Reshaping a nanobody against human BTLA

A lysine, with a tyrosine and an arginine close by, marked one loop of the target, the Ig-like V-type domain of human B- and T-lymphocyte attenuator (BTLA).

Target sequence: KESCDVQLYIKRQSEHSILAGDPFELECPVKYCANRPHVTWCKLNGTTCVKLEDRQTSWKEEKNISFFILHFEPVLPNDNGSYRCSANFQSNLIESHSTTLY

Starting nanobody: QVQLVESGGGLVQAGGSLRLSCAASGRTSILKTFGWYRQAPGKQRELVAAIDSDGDTNYGDFVKGRFTISRGNAKNTVYLQMNSLSVEDTAVYYCAAATFEPWYLGIVDEDLFLYWGQGTQVTVSS

This is the structural model for those sequences.
């Protein structure tokens, strides 16, 4: 039985400066083993992270790491705030640190 | 399309100091994190120091305050100041770079450094 973890490499207290009207890509670096996990982005609203199911996302594959990308095309005035990516792996929810757009 | 070139290695006596430099060229704008690794004969390669684009650092346990990683003003050069050297510091030192911050919960993941230099030999004589 192969043991392998999914890891989400968002740095604690990370921040991104954004400007309404500009395009922006928010990346969640994901390390996984055999099968790419299902990953979602959510935006914090109080204590709840609201899933962003209607937003444009994509994957970028690189050697040893993949990026799950949330697209802002363009950034809107209300896009500031904190975001988190999460993955389901072996019936466990793996959550990243929050990253803040300001 | 990214090249990393180390310099500053050589022979130094125990207790001495040495400063390693790493120059990045090519598409350097994608590089977010630089690191120094070392490998002594018969040993696994190990982290010496890493520094990200925010200036946050991570050091190998054996460093114990003796080494300092820093970035140059142009952000395409990284340095390793090594003080109080001992024979156990003898190794090939490699500069490495990643396109994001390759640490999670305080652990630096070597596999996520995608760009590597050829290495520079540091030899500490007693």
């Amino acid at each position: 039985k192969e043991s392998c973890d999914v890891q989400l490499y968002i740095k604690r207290q990370s921040e991104h400066s954004i400007l309404a009207g500009d395009p922006f890509e928010l990346e969640c670096p994901v390390k996984y083993c055999a099968n790419r996990p299902h990953v979602t982005w959510c935006k914090l609203n109080g204590t709840t992270c609201v899933k962003l199911e209607d937003r444009q996302t994509s994957w970028k594959e690189e050697k040893n790491i993949s990026f799950f990308i949330l697209h802002f095309e363009p950034v809107l005035p209300n896009d500031n705030g904190s975001y988190r990516c999460s993955a389901n792996f072996q019936s466990n929810l793996i959550e990243s640190h929050s990253t803040t757009l300001y | 399309q990214v090249q990393l070139v180390e310099s500053g290695g050589g022979l130094v006596q125990a207790g001495g100091s040495l400063r390693l430099s790493c120059a990045a060229s090519g598409r350097t704008s994608i590089l977010k994190t630089f690191g120094w690794y070392r490998q002594a004969p018969g040993k696994q390669r190990e982290l010496v120091a890493a520094i990200d684009s925010d200036g946050d650092t991570n050091y190998g346990d054996f460093v114990k305050g003796r080494f300092t990683i820093s970035r140059g003003n142009a952000k395409n050069t990284v340095y390793l100041q090594m003080n109080s050297l001992s024979v156990e510091d003898t190794a090939v030192y490699y500069c490495a770079a990643a396109t994001f911050e390759p640490w999670y919960l305080g652990i630096v993941d070597e596999d996520l450094f995608l760009y590597w230099g050829q290495g520079t030999q540091v030899t500490v004589s007693s």

The structures and binding effects described here, however plausible, were computed and never measured. Each mutant was built on the best design so far, called the template. Numbering ran sequentially along each chain, without an antibody scheme. The starting nanobody could not be placed reliably on the target.

The first mutant combined T33->N in CDR1, N58->E in CDR2 and E101->D in CDR3. By the model's reckoning, it was as poor a binder as the template. Adding an amide and an acid while shortening another acid produced no dependable binding mode, so there were no contacts to interpret. The changes were dropped.

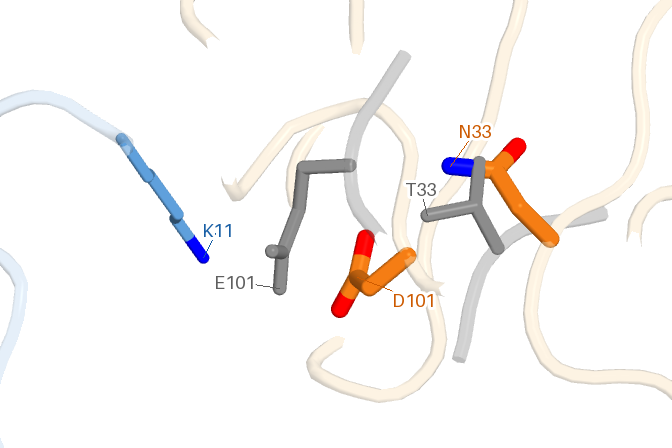
E101->D and T33->N are shown with target K11, with old side chains in gray, new ones in orange and target residues in blue. Dashes in these pictures mark polar contacts in a single prediction; the text goes by what most predictions agree on, which may be fewer bonds.

The second mutant paired D56->E in CDR2 with D111->W in CDR3, and had no predicted effect on binding. A longer acid in one loop and a bulky aromatic ring in the other left the nanobody's placement just as uncertain. The starting design remained the template.

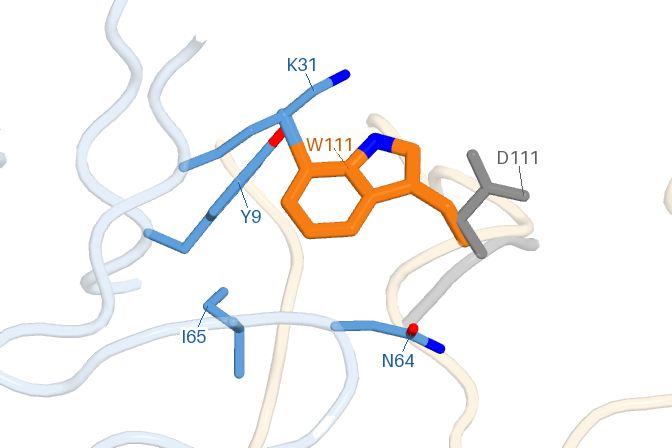
D111->W is shown with target Y9, K31, N64 and I65.

The third mutant, W103->M in CDR3, left the computed prospects for a complex unchanged. Exchanging a rigid indole for a slimmer, flexible side chain still gave no convincing fit, and the tryptophan stayed.

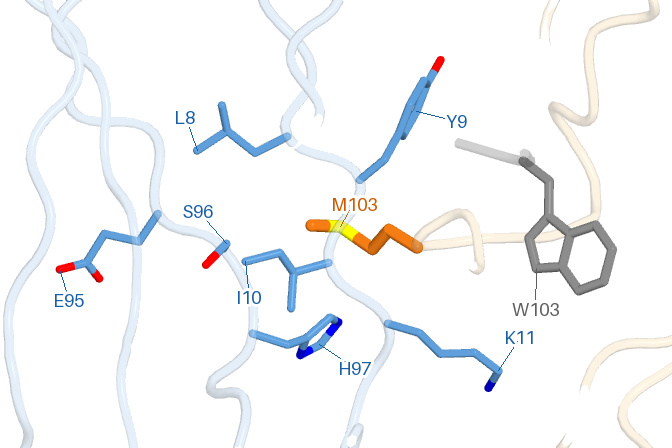
W103->M is shown near target Y9, K11 and H97, with the old binder laid onto the new pose.

The fourth mutant carried E101->D, P102->V and L105->E, all in CDR3. Predicted affinity improved, and a credible binding mode appeared. Binder E105 formed a salt bridge with target R12 and a hydrogen bond to target H97, neither of which a leucine side chain could offer. Binder D101 grazed target Y9 and K11, while V102 brushed the same tyrosine. Charge pairing was a plausible reason for the gain, as was freeing the backbone from proline, but no change could be credited alone. This mutant became the template.

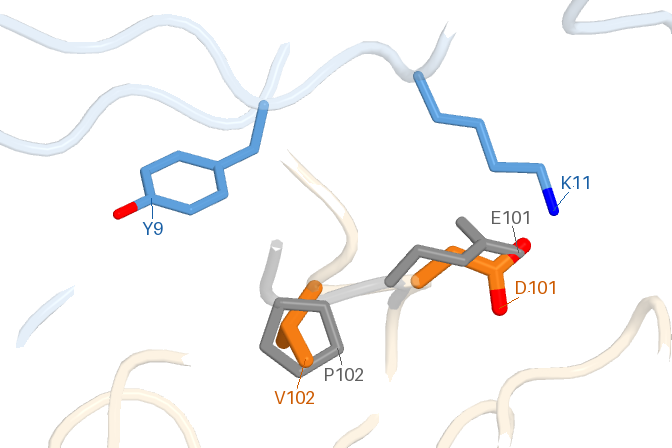
E101->D and P102->V are shown with target Y9 and K11.

The fifth mutant, L112->M in CDR3, was a weaker binder than the template in the model's estimate. The leucine had rested against target Y9 and I65, whereas with methionine the whole nanobody lost its reliable placement. Both side chains were hydrophobic, which suggested that this patch suited leucine's branched shape better than a longer, more flexible chain. L112 was kept.

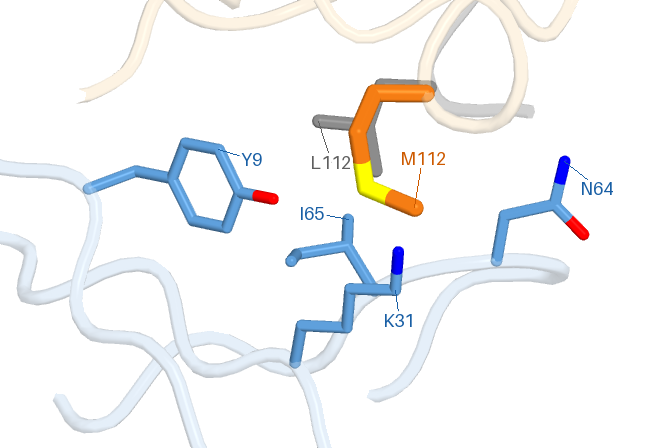
L112->M is shown with target Y9, K31, N64 and I65.

The sixth mutant joined D52->E in CDR2 with Y104->M in CDR3, with essentially no effect on modelled binding. Binder E52 preserved the aspartate's salt bridge to target K11 and also lay against that lysine. Binder M104 made no lasting contact, where the tyrosine had covered target Q7, L8 and Y9. A gain may have offset a loss, or both changes may have mattered little. Neither was adopted.

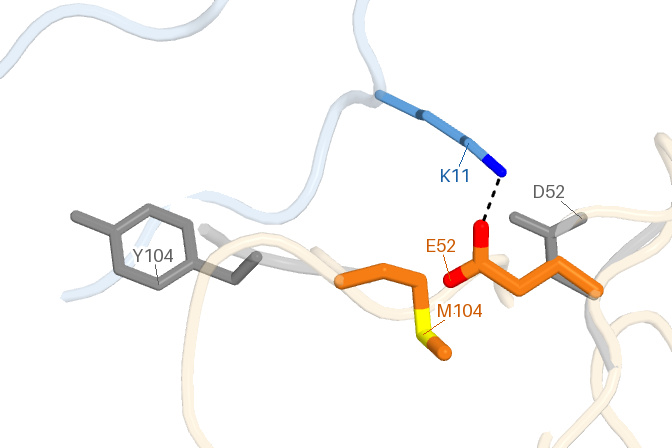
Y104->M and D52->E are shown with target K11, with the old binder laid onto the new pose.

The seventh mutant, I30->S in CDR1, left the predicted complex about as stable as before. Neither the hydrophobic isoleucine nor the small, polar serine consistently reached the target. Elsewhere, binder D56 lost its salt bridge to target K11 and binder Y104 its contact with target Q7, apparently at little cost. The template stayed as it was.

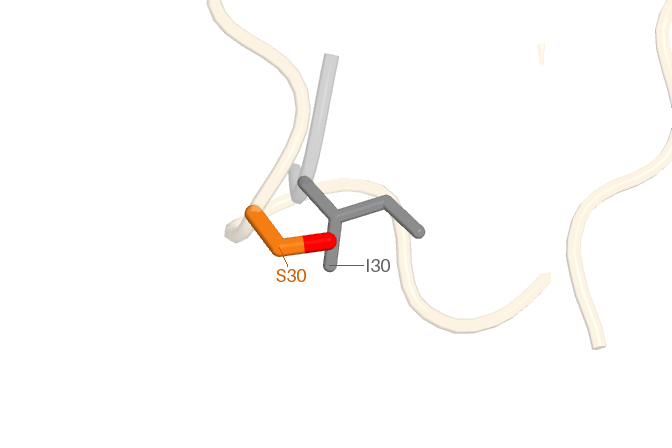
I30->S is shown with no target residue near enough to draw.

The eighth mutant carried Y104->F in CDR3, and expected affinity rose. The tyrosine had touched target Q7, L8 and Y9, while the phenylalanine leaned on Y9 alone. Removing the hydroxyl may have eased the cost of shedding water around the ring, but the contacts themselves did not explain the gain. This mutant became the template.

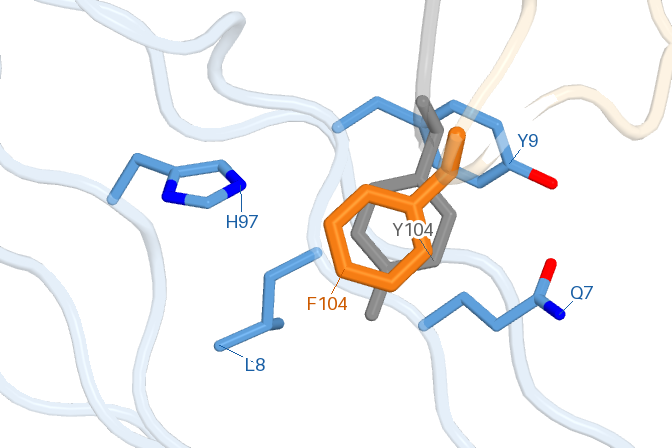
Y104->F is shown with target Q7, L8, Y9 and H97.

The ninth mutant combined V102->P, F104->Y and F113->Y in CDR3. As modelled, it was probably a weaker binder than the template. Binder P102 skimmed target Y9, which the template's valine no longer touched consistently. The restored Y104 kept the ring against target Y9 and added packing and a hydrogen bond with target Q7. Position 113 held no stable contact with either ring, and binder D111 stopped packing against target N64. The likely decline agreed with the preceding comparison at 104, though the other changes could have contributed. All were discarded.

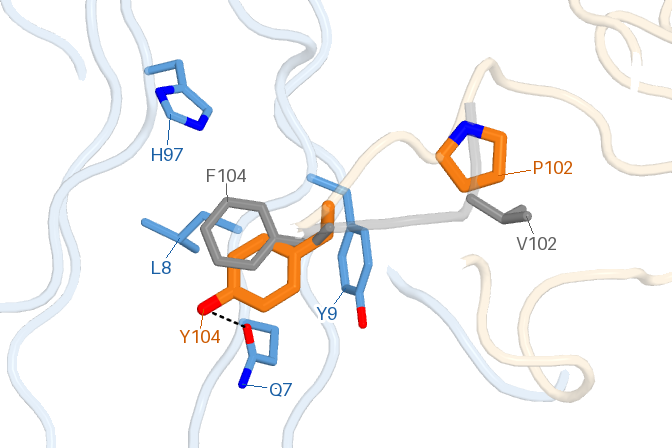
F104->Y and V102->P are shown with target Q7, L8, Y9 and H97.

The tenth mutant brought T99->S, V102->F and W103->Y into CDR3, a combination predicted to be unfavorable. Serine preserved threonine's hydrogen bond to target E62. Binder positions 102 and 103, previously without lasting contacts, both engaged: F102 lay against target Y9, and Y103 met target R12 and H97, hydrogen bonding to the arginine. Meanwhile binder F104 lost target Y9, and binder L114 replaced D111 in packing against target N64. The new rings may have displaced better interactions, and the template was retained.

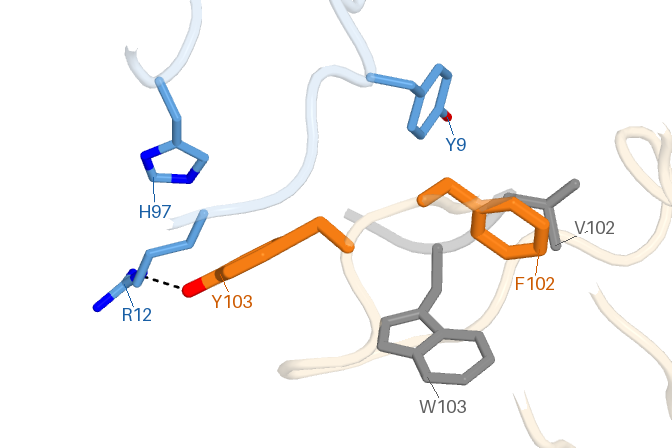
W103->Y and V102->F are shown with target Y9, R12 and H97.

The eleventh mutant, with D101->E, V102->L and F104->Y in CDR3, greatly destabilized the computed complex. In the template, binder D101 had lightly touched target Y9 and K11, V102 had no firm contact, and F104 had rested on target Y9. Now no trustworthy arrangement remained. Since Y104 had been compatible with a defined complex before, suspicion fell on the longer side chains at 101 and 102, without distinguishing between them. None of the changes was kept.

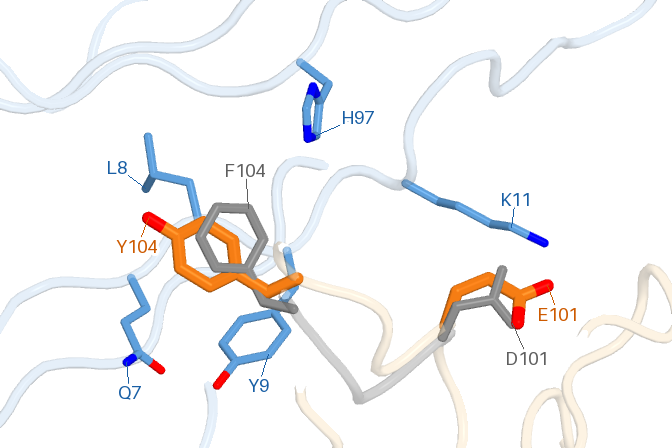
F104->Y and D101->E are shown with target Q7, Y9, K11 and H97.

The twelfth mutant carried D111->V in CDR3, and predicted affinity was probably reduced. The backbone hydrogen bond to target N64 survived, but the aspartate's packing against that residue disappeared. Elsewhere, binder D101 gained contact with target K11, binder F104 reached target L8, and binder E105 recovered a hydrogen bond to target H97. These additions apparently did not compensate, perhaps because a polar side chain suited the neighboring asparagine better. D111 stayed.

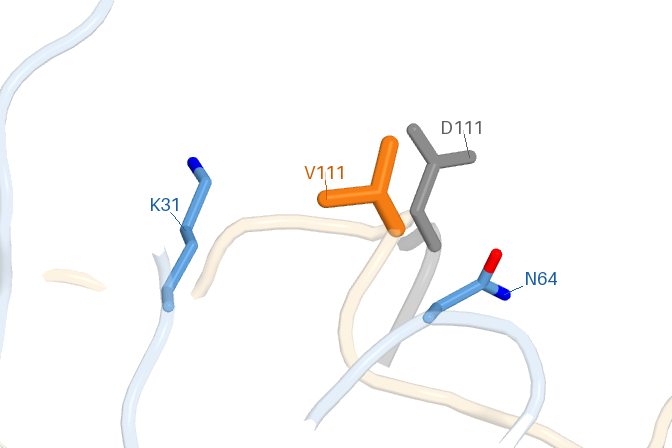
D111->V is shown with target K31 and N64.

The thirteenth mutant, D52->Q in CDR2, was by the model's reckoning a far weaker binder than the template. The aspartate had formed a salt bridge with target K11, and with the neutral amide the nanobody could no longer be placed with confidence. Glutamate, about the size of glutamine, had kept that bridge in the sixth mutant, so lost charge was a likelier cause than added length. D52 was retained.

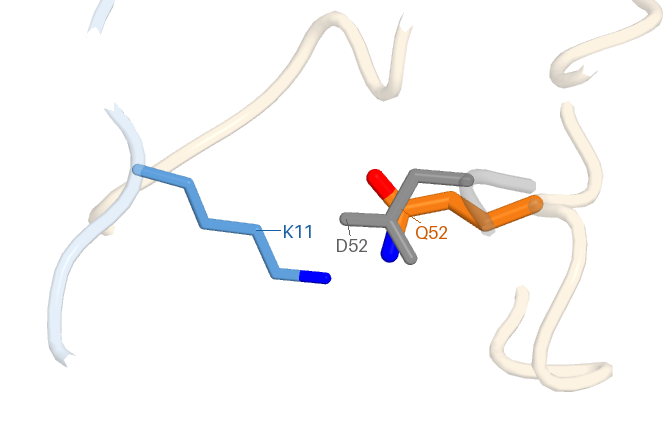
D52->Q is shown with target K11.

The fourteenth mutant paired W103->L with F104->Y in CDR3, and the computed effect on binding was favorable. Binder L103 just reached target K11, where tryptophan had made no persistent contact. Binder Y104 kept the ring on target Y9, extended its packing to target Q7 and H97, and hydrogen bonded to Q7. This mutant differed from the fourth only by W103->L and had overtaken that design's successor, which pointed to leucine as the useful change. The smaller side chain may have let the loop settle more comfortably. Both changes were kept.

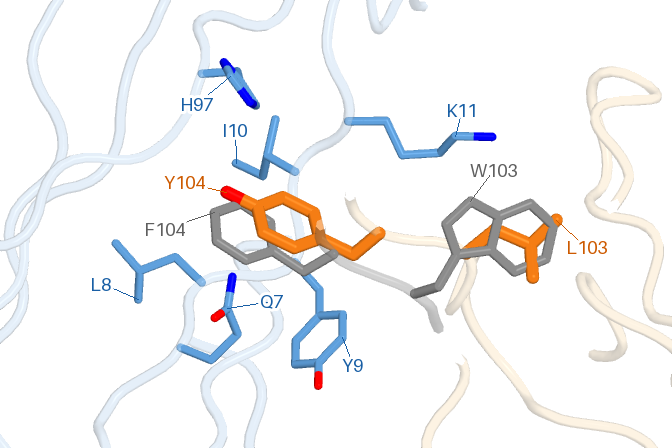
F104->Y and W103->L are shown with target Q7, Y9, K11 and H97.

That mutant was the best design overall, differing from the start by E101->D, P102->V, W103->L and L105->E. It was predicted to bind far better than the starting nanobody, although confidence in its interface was only moderate.

Final sequence: QVQLVESGGGLVQAGGSLRLSCAASGRTSILKTFGWYRQAPGKQRELVAAIDSDGDTNYGDFVKGRFTISRGNAKNTVYLQMNSLSVEDTAVYYCAAATFDVLYEGIVDEDLFLYWGQGTQVTVSS

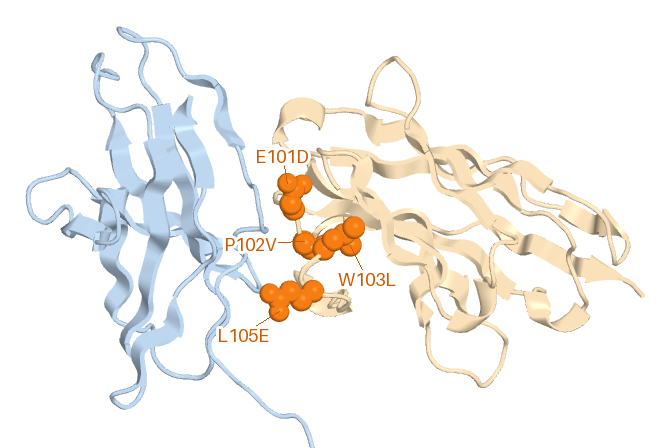
The whole final complex is shown with the target in pale blue, the binder in pale orange and the side chains that differ from the start as orange spheres.

The predictions favored acids facing the target's basic residues. Binder D52, D54 and D56 formed salt bridges with target K11, with binder D101 packed alongside, while binder E105 paired with target R12 and binder D109 with target K31. Position 52 gave the clearest evidence that charge mattered.

They also favored well-fitted hydrophobic side chains around target Y9. Binder F100, never varied, lay against target Y9, P29, I65 and F67, and binder L112 against target Y9, N64 and I65. An aromatic ring at binder position 104 completed this patch, with L103 and Y104 the best pairing tried. On the polar side, binder T99 hydrogen bonded to target E62, binder L114 rested against that glutamate, and binder D111 held target N64 through a backbone hydrogen bond.

The predictions argued against neutralizing binder position 52, putting methionine at 112 and, less certainly, putting valine at 111. Combinations that enlarged position 102 also fared badly, and extra contacts alone were an unreliable guide. What the modelled target favored was acids at its lysines and arginine, rings and a branched leucine against its tyrosine, and modest bulk at binder positions 101 to 103.